# A nanobody against a Pedobacter DUF3060 protein

The target is a DUF3060 domain-containing protein from Pedobacter.

Target sequence: MNVVGSSINVVITGNCNSIKVTGAGIKVKAQGVKVIRIQGADSGVTYTSSPNKNGKAISSVSGAASYVTKVK

Starting nanobody, numbered sequentially along the chain: QVQLVESGGGLVQPGGSLRLSCAASGFTLSDYNVGWFRQDPGKEREFVAALIASGSVPAYADSVKGRFTISRDNAKNTLYLQMNNPKPEDTAVYYCARGSASGGFARESDYNYWGQGTQVTVSS

Predicted starting complex, target first:
Amino acid sequence: MNVVGSSINVVITGNCNSIKVTGAGIKVKAQGVKVIRIQGADSGVTYTSSPNKNGKAISSVSGAASYVTKVK
Amino acid sequence: QVQLVESGGGLVQPGGSLRLSCAASGFTLSDYNVGWFRQDPGKEREFVAALIASGSVPAYADSVKGRFTISRDNAKNTLYLQMNNPKPEDTAVYYCARGSASGGFARESDYNYWGQGTQVTVSS
């Protein structure tokens, strides 16, 4: 699934294979996810679980002040 | 011919509930990103909720998460927004919209087809 734009705050209430973020100032709260890609500045994805072997999403982050964080 | 027709708007008290409906024709709801937006007079349409076509995954604006629920009845080709515990800030015209099958879902510009809107008023 794709989140594109600027200054967006979204909560995803289900499991998805991939989250792609493009733009600036995008904040996503997710649940289960396999792959996360951020292309943009001041953007972040937090997630709670992953079906991957190590329990972590595969993430790729490009852009200043952007992050991917697993939360409880 | 693609059509989206909203209904179910009206006056509701804070803490109550209201369910909006969007009857779709000319396409199958589950094949596209579909969602709800709302608009105050003089402002841009604001994202409320969407069902993402891939996996039928719900997404919400942070401000409505936990209070509003988006759902779909495929047999009736109808999209719903269940509004629980509404607040005066939720007063707006609510629009149903259809986007693409795989594109973005959180911006007004992600959607190409719109209903006429239904007014929801939450008393103060």

All structures and shifts in binding described here are computed predictions, not experimental observations.

## CDR3 and the target's N-terminus

Step 1. With S102T+G104R introduced, the predicted affinity falls sharply. In the starting binder, Ser102 makes a hydrogen bond involving the backbone at target Asn2, and Gly104 just grazes the same residue. The variant has no reliable placement on the target. Added bulk may crowd this close approach, but neither change is tested alone.

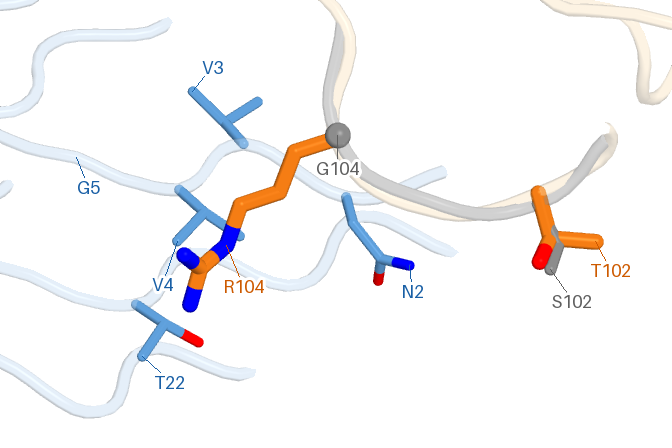
S102T+G104R on the earlier pose near target Asn2, Val3 and Val4, with old side chains gray, new ones orange and target residues blue. In every panel, a dashed line is a polar contact in that particular model; the text counts only contacts that most of the models share.

Step 2. Relative to the starting design, V57E+F105D is predicted to bind far worse. Binder Val57 originally lies against target Met1 and Gly14, and binder Phe105 against target Asn2 and Val3. No dependable complex emerges for the variant. Both changes replace a hydrophobic group with a carboxylate, which is costly to strip of water and probably ill suited to these largely nonpolar contacts.

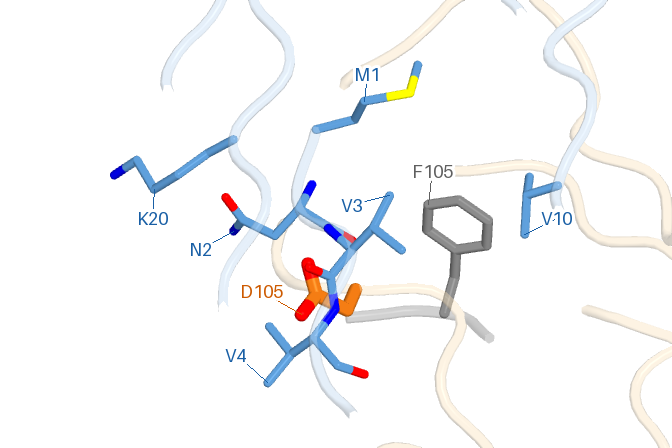
F105D on the earlier pose, near target Met1, Asn2 and Val3.

## CDR2 and the target's second strand

Step 3. The expectation is that P58L strengthens binding. Binder Pro58 in CDR2 has a backbone hydrogen bond with target Thr13, whereas Leu58 pairs with target Val11. The binder slides along the strand by two residues: its Ser56 takes over Thr13, its Val57 meets target Ile12, and its Tyr60 moves from target Val11 to Asn9. Binder Ile52 loses touch with target Met1.

Proline has no backbone NH to donate, so replacing it plausibly allows this new register, or alignment of the paired strands. P58L is carried forward.

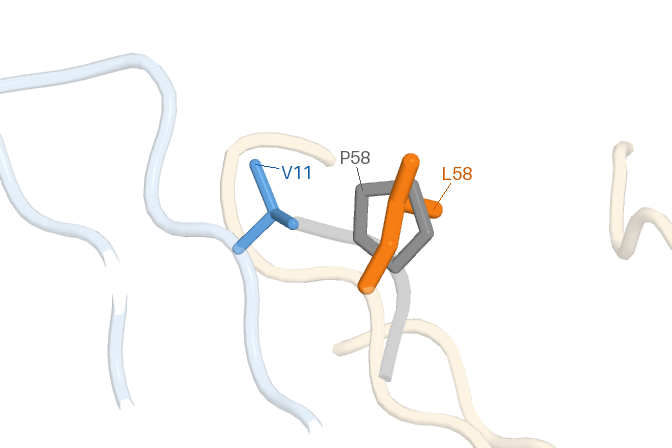
P58L beside target Val11, with the old binder laid onto the new pose.

Step 4. With S56D+V57T+R107E introduced, the modelled affinity drops steeply. Binder Asp56 loses the hydrogen bonds that Ser56 makes to target Thr13. Binder Thr57 leaves target Ile12 and bonds to the backbone of Asn15, while Glu107 in CDR3 trades target Val4 for Gly5, Ile8 and a bond to the Ser6 backbone. Binder Leu58 slips back to target Thr13. The new polar contacts apparently cannot make up for the lost register.

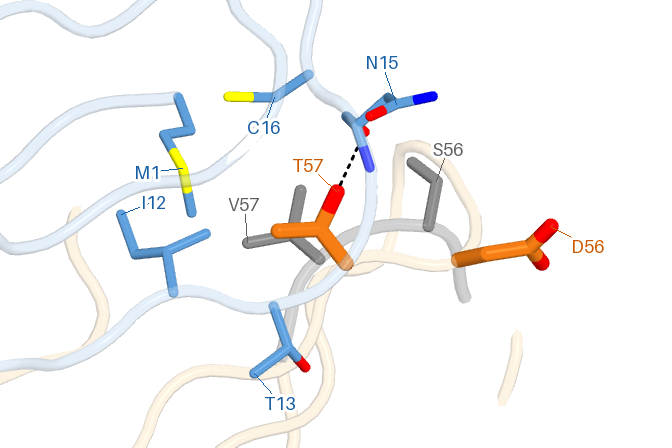
S56D+V57T near target Met1, Thr13 and Asn15, with the old binder laid onto the new pose.

Step 5. Relative to the best design so far, V57I+L58P is predicted to bind worse. Binder Ile57 touches target Met1, Gly14 and Cys16 but gives up Ile12. The original register returns, with binder Pro58 at target Thr13 and binder Tyr60 at target Val11. This mirrors step 3, making proline the likelier cause.

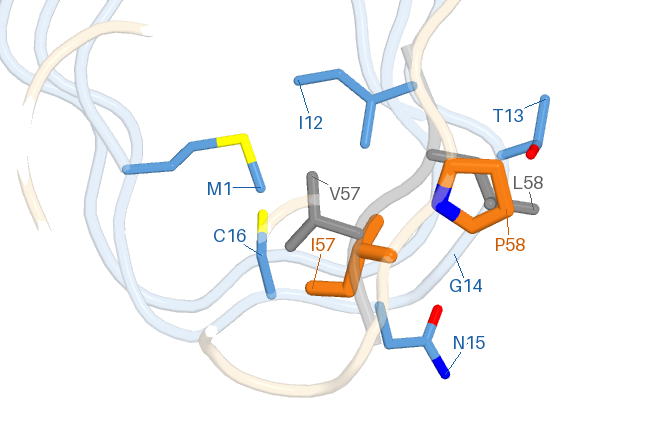
V57I+L58P near target Met1, Thr13 and Cys16, with the old binder laid onto the new pose.

Step 6. The forecast is that I52L+L58I+A101P leaves binding about unchanged. Binder positions 52 and 101 have no lasting target contact before or after. Ile58 keeps the backbone bond to target Val11, and binder Ala59 settles against target Val10. A bond between backbones can survive a side-chain swap, which probably explains the tolerance. The design with only P58L remains the reference.

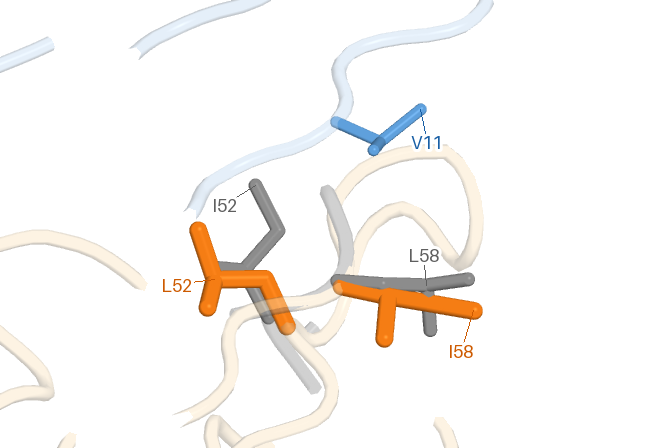
I52L and L58I, shown with target Val11.

## The contacts around target Thr13 and Val10

Step 7. With S56Y+A59L+F105Y introduced, the computed affinity falls. Binder Tyr56 keeps the bonds to target Thr13 and adds contact with Gly14. Binder Leu59 presses on target Ile8 and Val10, which alanine only brushes. Binder Tyr105, however, abandons the hydrophobic patch of target Met1, Val3 and Val10 for Asn2. Its hydroxyl may be unwelcome on that patch, or Leu59 may compete for the space.

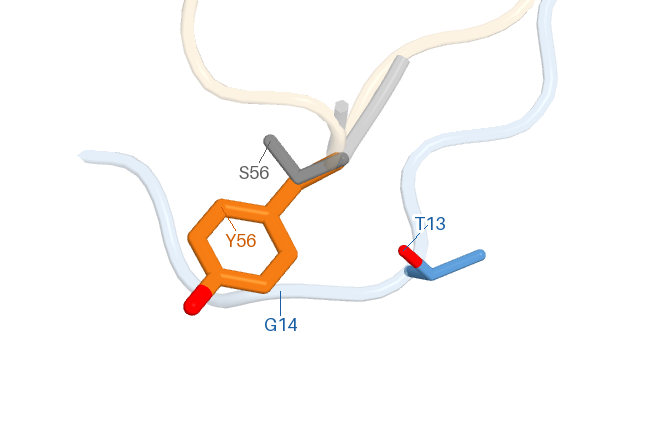
S56Y beside target Thr13 and Gly14.

Step 8. Relative to the best design so far, S56Y alone is expected to bind about the same, and it is not kept. The binder again holds its bonds to target Thr13 and touches Gly14, so the extra contact seems to add little. This also points to A59L, F105Y or both as the source of the loss in step 7.

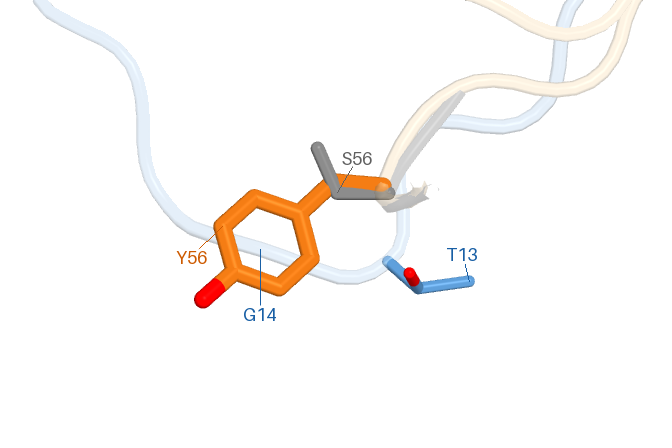
S56Y as a single change, with target Thr13 and Gly14.

Step 9. The prediction is that S56N+F105P leaves binding much as it is. Binder Asn56 preserves the bonds to target Thr13 and adds another from its side chain. Binder Pro105 still covers target Met1 and Val3 but no longer reaches Val10. A small nonpolar ring may be enough here, although a gain at one position could mask a loss at the other. Neither change is kept.

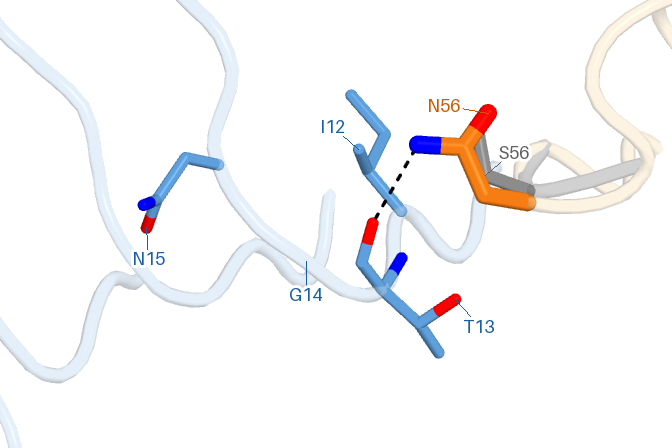
S56N near target Ile12, Thr13 and Gly14.

Step 10. With L58N+A59P+F105Y introduced, the predicted affinity plunges, and the binder finds no convincing position. Beforehand, its Leu58 pairs with target Val11, its Ala59 skims target Ile8, Asn9 and Val10, and its Phe105 covers the hydrophobic patch. Proline within the pairing strand is a natural suspect, but this step cannot separate the three changes.

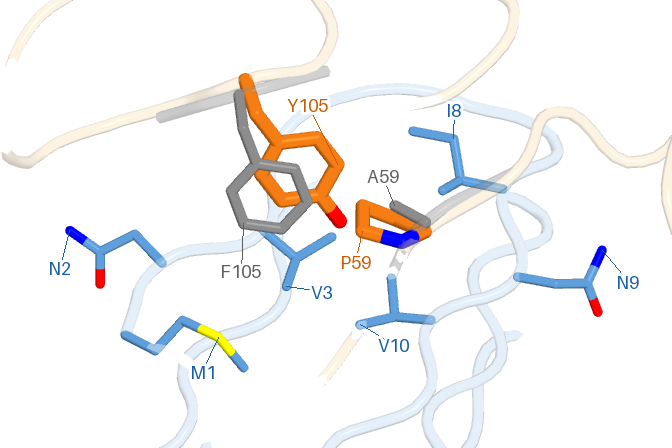
A59P and F105Y on the earlier pose, near target Val3, Ile8 and Val10.

## The paired strand and the CDR3 loop

Step 11. Relative to the best design so far, S56K+L58T+R107Y is predicted to bind better. Binder Lys56 and Thr58 keep the backbone bonds to target Thr13 and Val11. Binder Tyr107 lies on target Val4, as arginine does, and also on Gly5. Binder Ala59 gains contact with target Val10, while binder Phe105 and Ala106 release target Val3 and Ile8, respectively.

Threonine favors strand conformations, and tyrosine offers Val4 an uncharged surface. Either could help, though no single change can take the credit. All three are carried forward.

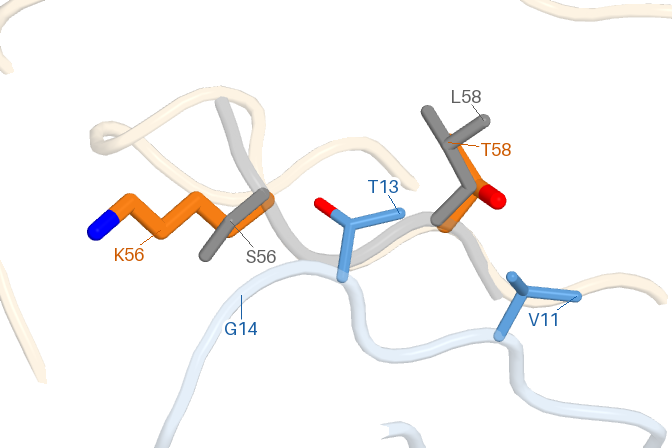
S56K and L58T beside target Val11, Thr13 and Gly14.

Step 12. The expectation is that A59P greatly weakens binding. Binder Ala59 rests on target Val10, between positions 58 and 60, which both bond to the target's backbone. With proline, no trustworthy complex is found. Its ring restricts the backbone and removes an NH, probably distorting the strand. This change alone could account for the result of step 10.

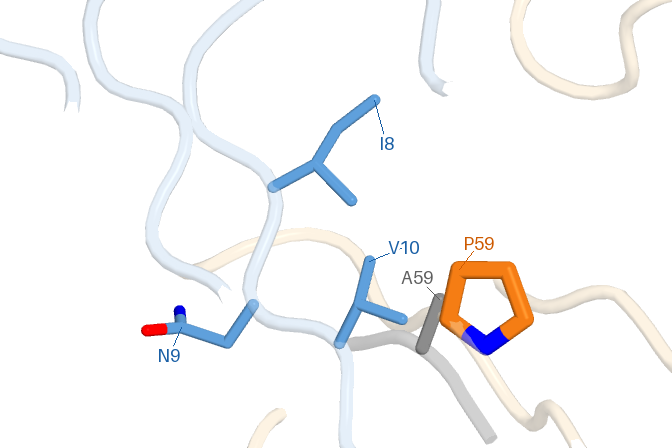
A59P beside target Ile8, Asn9 and Val10.

Step 13. With I52V+Y107L introduced, the modelled affinity rises. Binder position 52 still makes no persistent contact, and Leu107 only grazes target Val4 and Gly5, where tyrosine sits more fully. Binder Phe105 shifts from target Met1 to Val3. Smaller side chains might let the loops settle better, but the contacts do not clearly explain the gain. Both changes are carried forward.

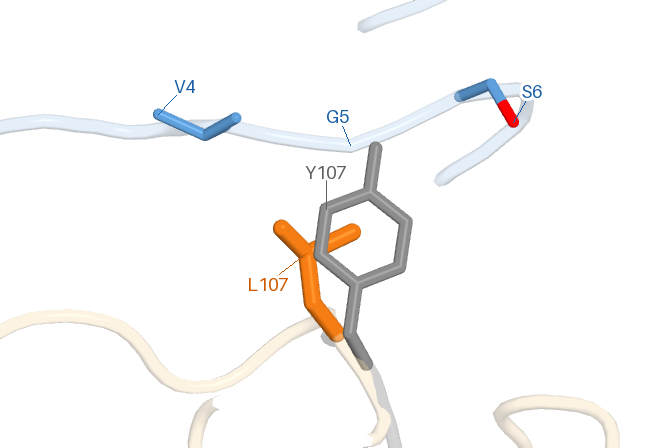
Y107L near target Val4, Gly5 and Ser6.

Step 14. Relative to the best design so far, V57Y+A59W is expected to bind much worse. Binder Val57 and Ala59 fit against target Ile12 and Val10, and the variant yields no reliable arrangement. Alternate residues of a strand point the same way, so both large rings would land on one face, where there is probably too little room.

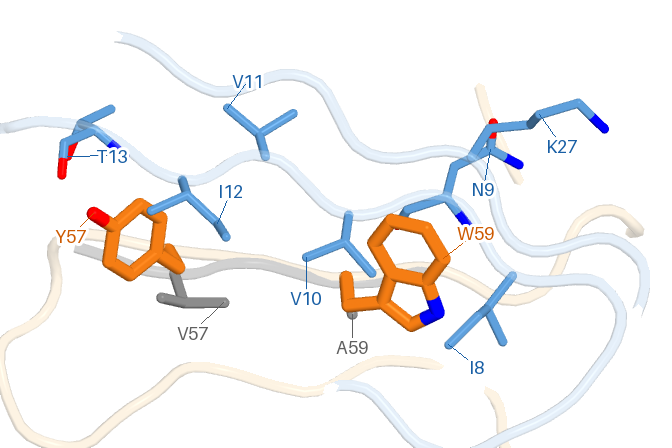
V57Y+A59W on the earlier pose, near target Ile8, Val10 and Ile12.

Step 15. The forecast is that T58P+A106Y severely weakens binding. Binder Thr58 pairs with target Val11, and binder Ala106 lightly touches target Val4 and Ile8. The variant cannot be placed with confidence. Proline probably disfavors this register, as in step 5, but that design still docks, so crowding by Tyr106 may add to the damage.

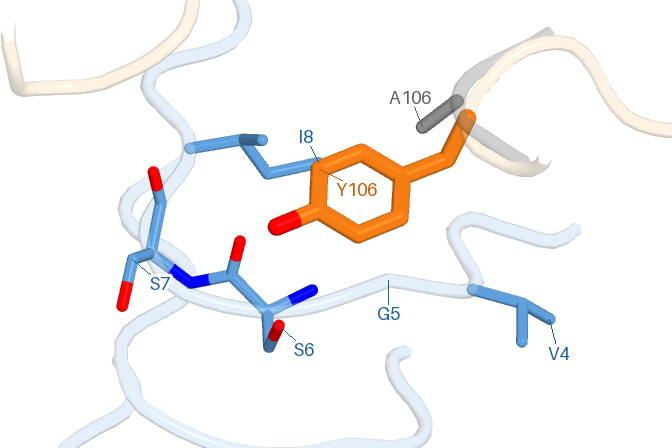
A106Y on the earlier pose, near target Val4, Gly5 and Ile8.

Step 16. With K56E+V57S+L107H introduced, the computed affinity falls a long way. Binder Glu56 loses hold of target Thr13, and binder Ser57 moves from target Ile12 to Met1. His107 only brushes the target, much as leucine does. The register slips, returning binder Thr58 to target Thr13. As in step 4, an acid at 56 accompanies a polar residue at 57, so either could be responsible.

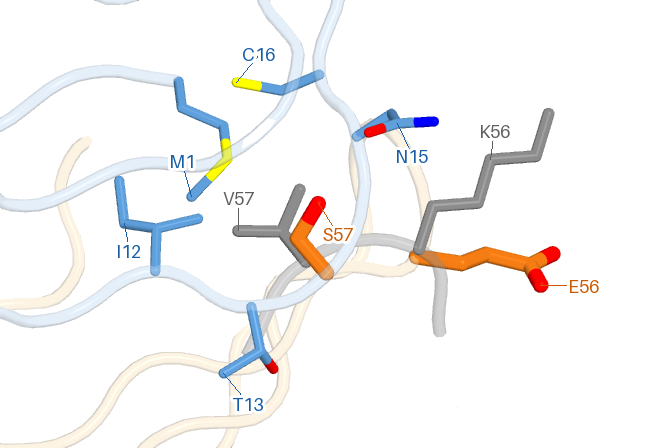
K56E+V57S near target Met1, Ile12 and Thr13, with the old binder laid onto the new pose.

Step 17. Relative to the best design so far, K56S+A106S is predicted to bind worse. Binder Ser56 keeps the same bonds to target Thr13 as lysine. Binder Ser106 gains a hydrogen bond to the backbone of target Val4, yet neighboring Phe105 loses target Val3. The new bond may not repay the lost packing, though the removal of lysine could also matter.

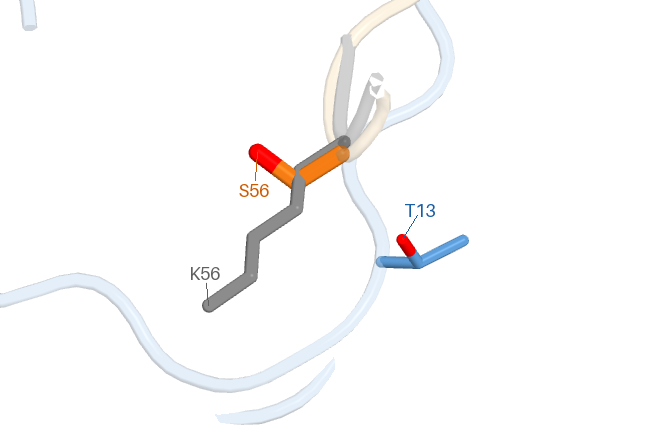
K56S beside target Thr13.

## What the target asks of a binder

The best design overall comes from step 13. It differs from the start by I52V+S56K+P58T+R107L and is predicted to bind far more strongly, with a confidently modelled interface.

Final sequence: QVQLVESGGGLVQPGGSLRLSCAASGFTLSDYNVGWFRQDPGKEREFVAALVASGKVTAYADSVKGRFTISRDNAKNTLYLQMNNPKPEDTAVYYCARGSASGGFALESDYNYWGQGTQVTVSS

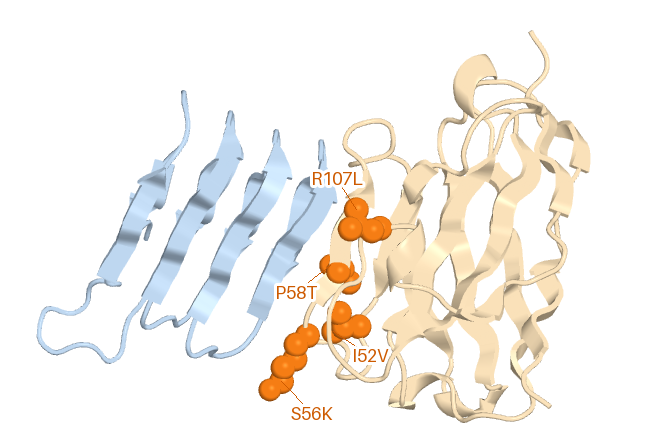
The final complex, with the target pale blue, the binder pale orange and side chains that differ from the start as orange spheres.

The predictions favor a binder that pairs backbone to backbone with the target's second strand. Binder positions 56, 58, 60 and 62 meet target Thr13, Val11, Asn9 and Ser7, respectively. Binder Asp62 and Lys65 also hydrogen-bond to target Asn9, and binder Phe47 rests on target Ile8, although these framework positions are never varied.

Position 58 needs a backbone NH more than a particular side chain, since leucine, isoleucine and threonine all hold the register. Position 56 keeps its bonds with serine, asparagine, tyrosine or lysine, the last being present in the best design. Between the bonded positions, the predictions favor compact hydrophobic side chains: Val57 against target Ile12 and Ala59 against target Val10.

In CDR3, they favor a nonpolar residue such as Phe105 over target Val3 and Val10, alanine at 106 and, more tentatively, leucine at 107.

The clearest thing to avoid is proline at binder position 58 or 59. Changes tested only in combination also argue for caution with acids at 56, 57, 105 and 107, polar residues at 57, tyrosine at 105, and added bulk at 57, 59, 102, 104 and 106. An extra contact is no guarantee of better predicted binding, especially if the strand register is lost.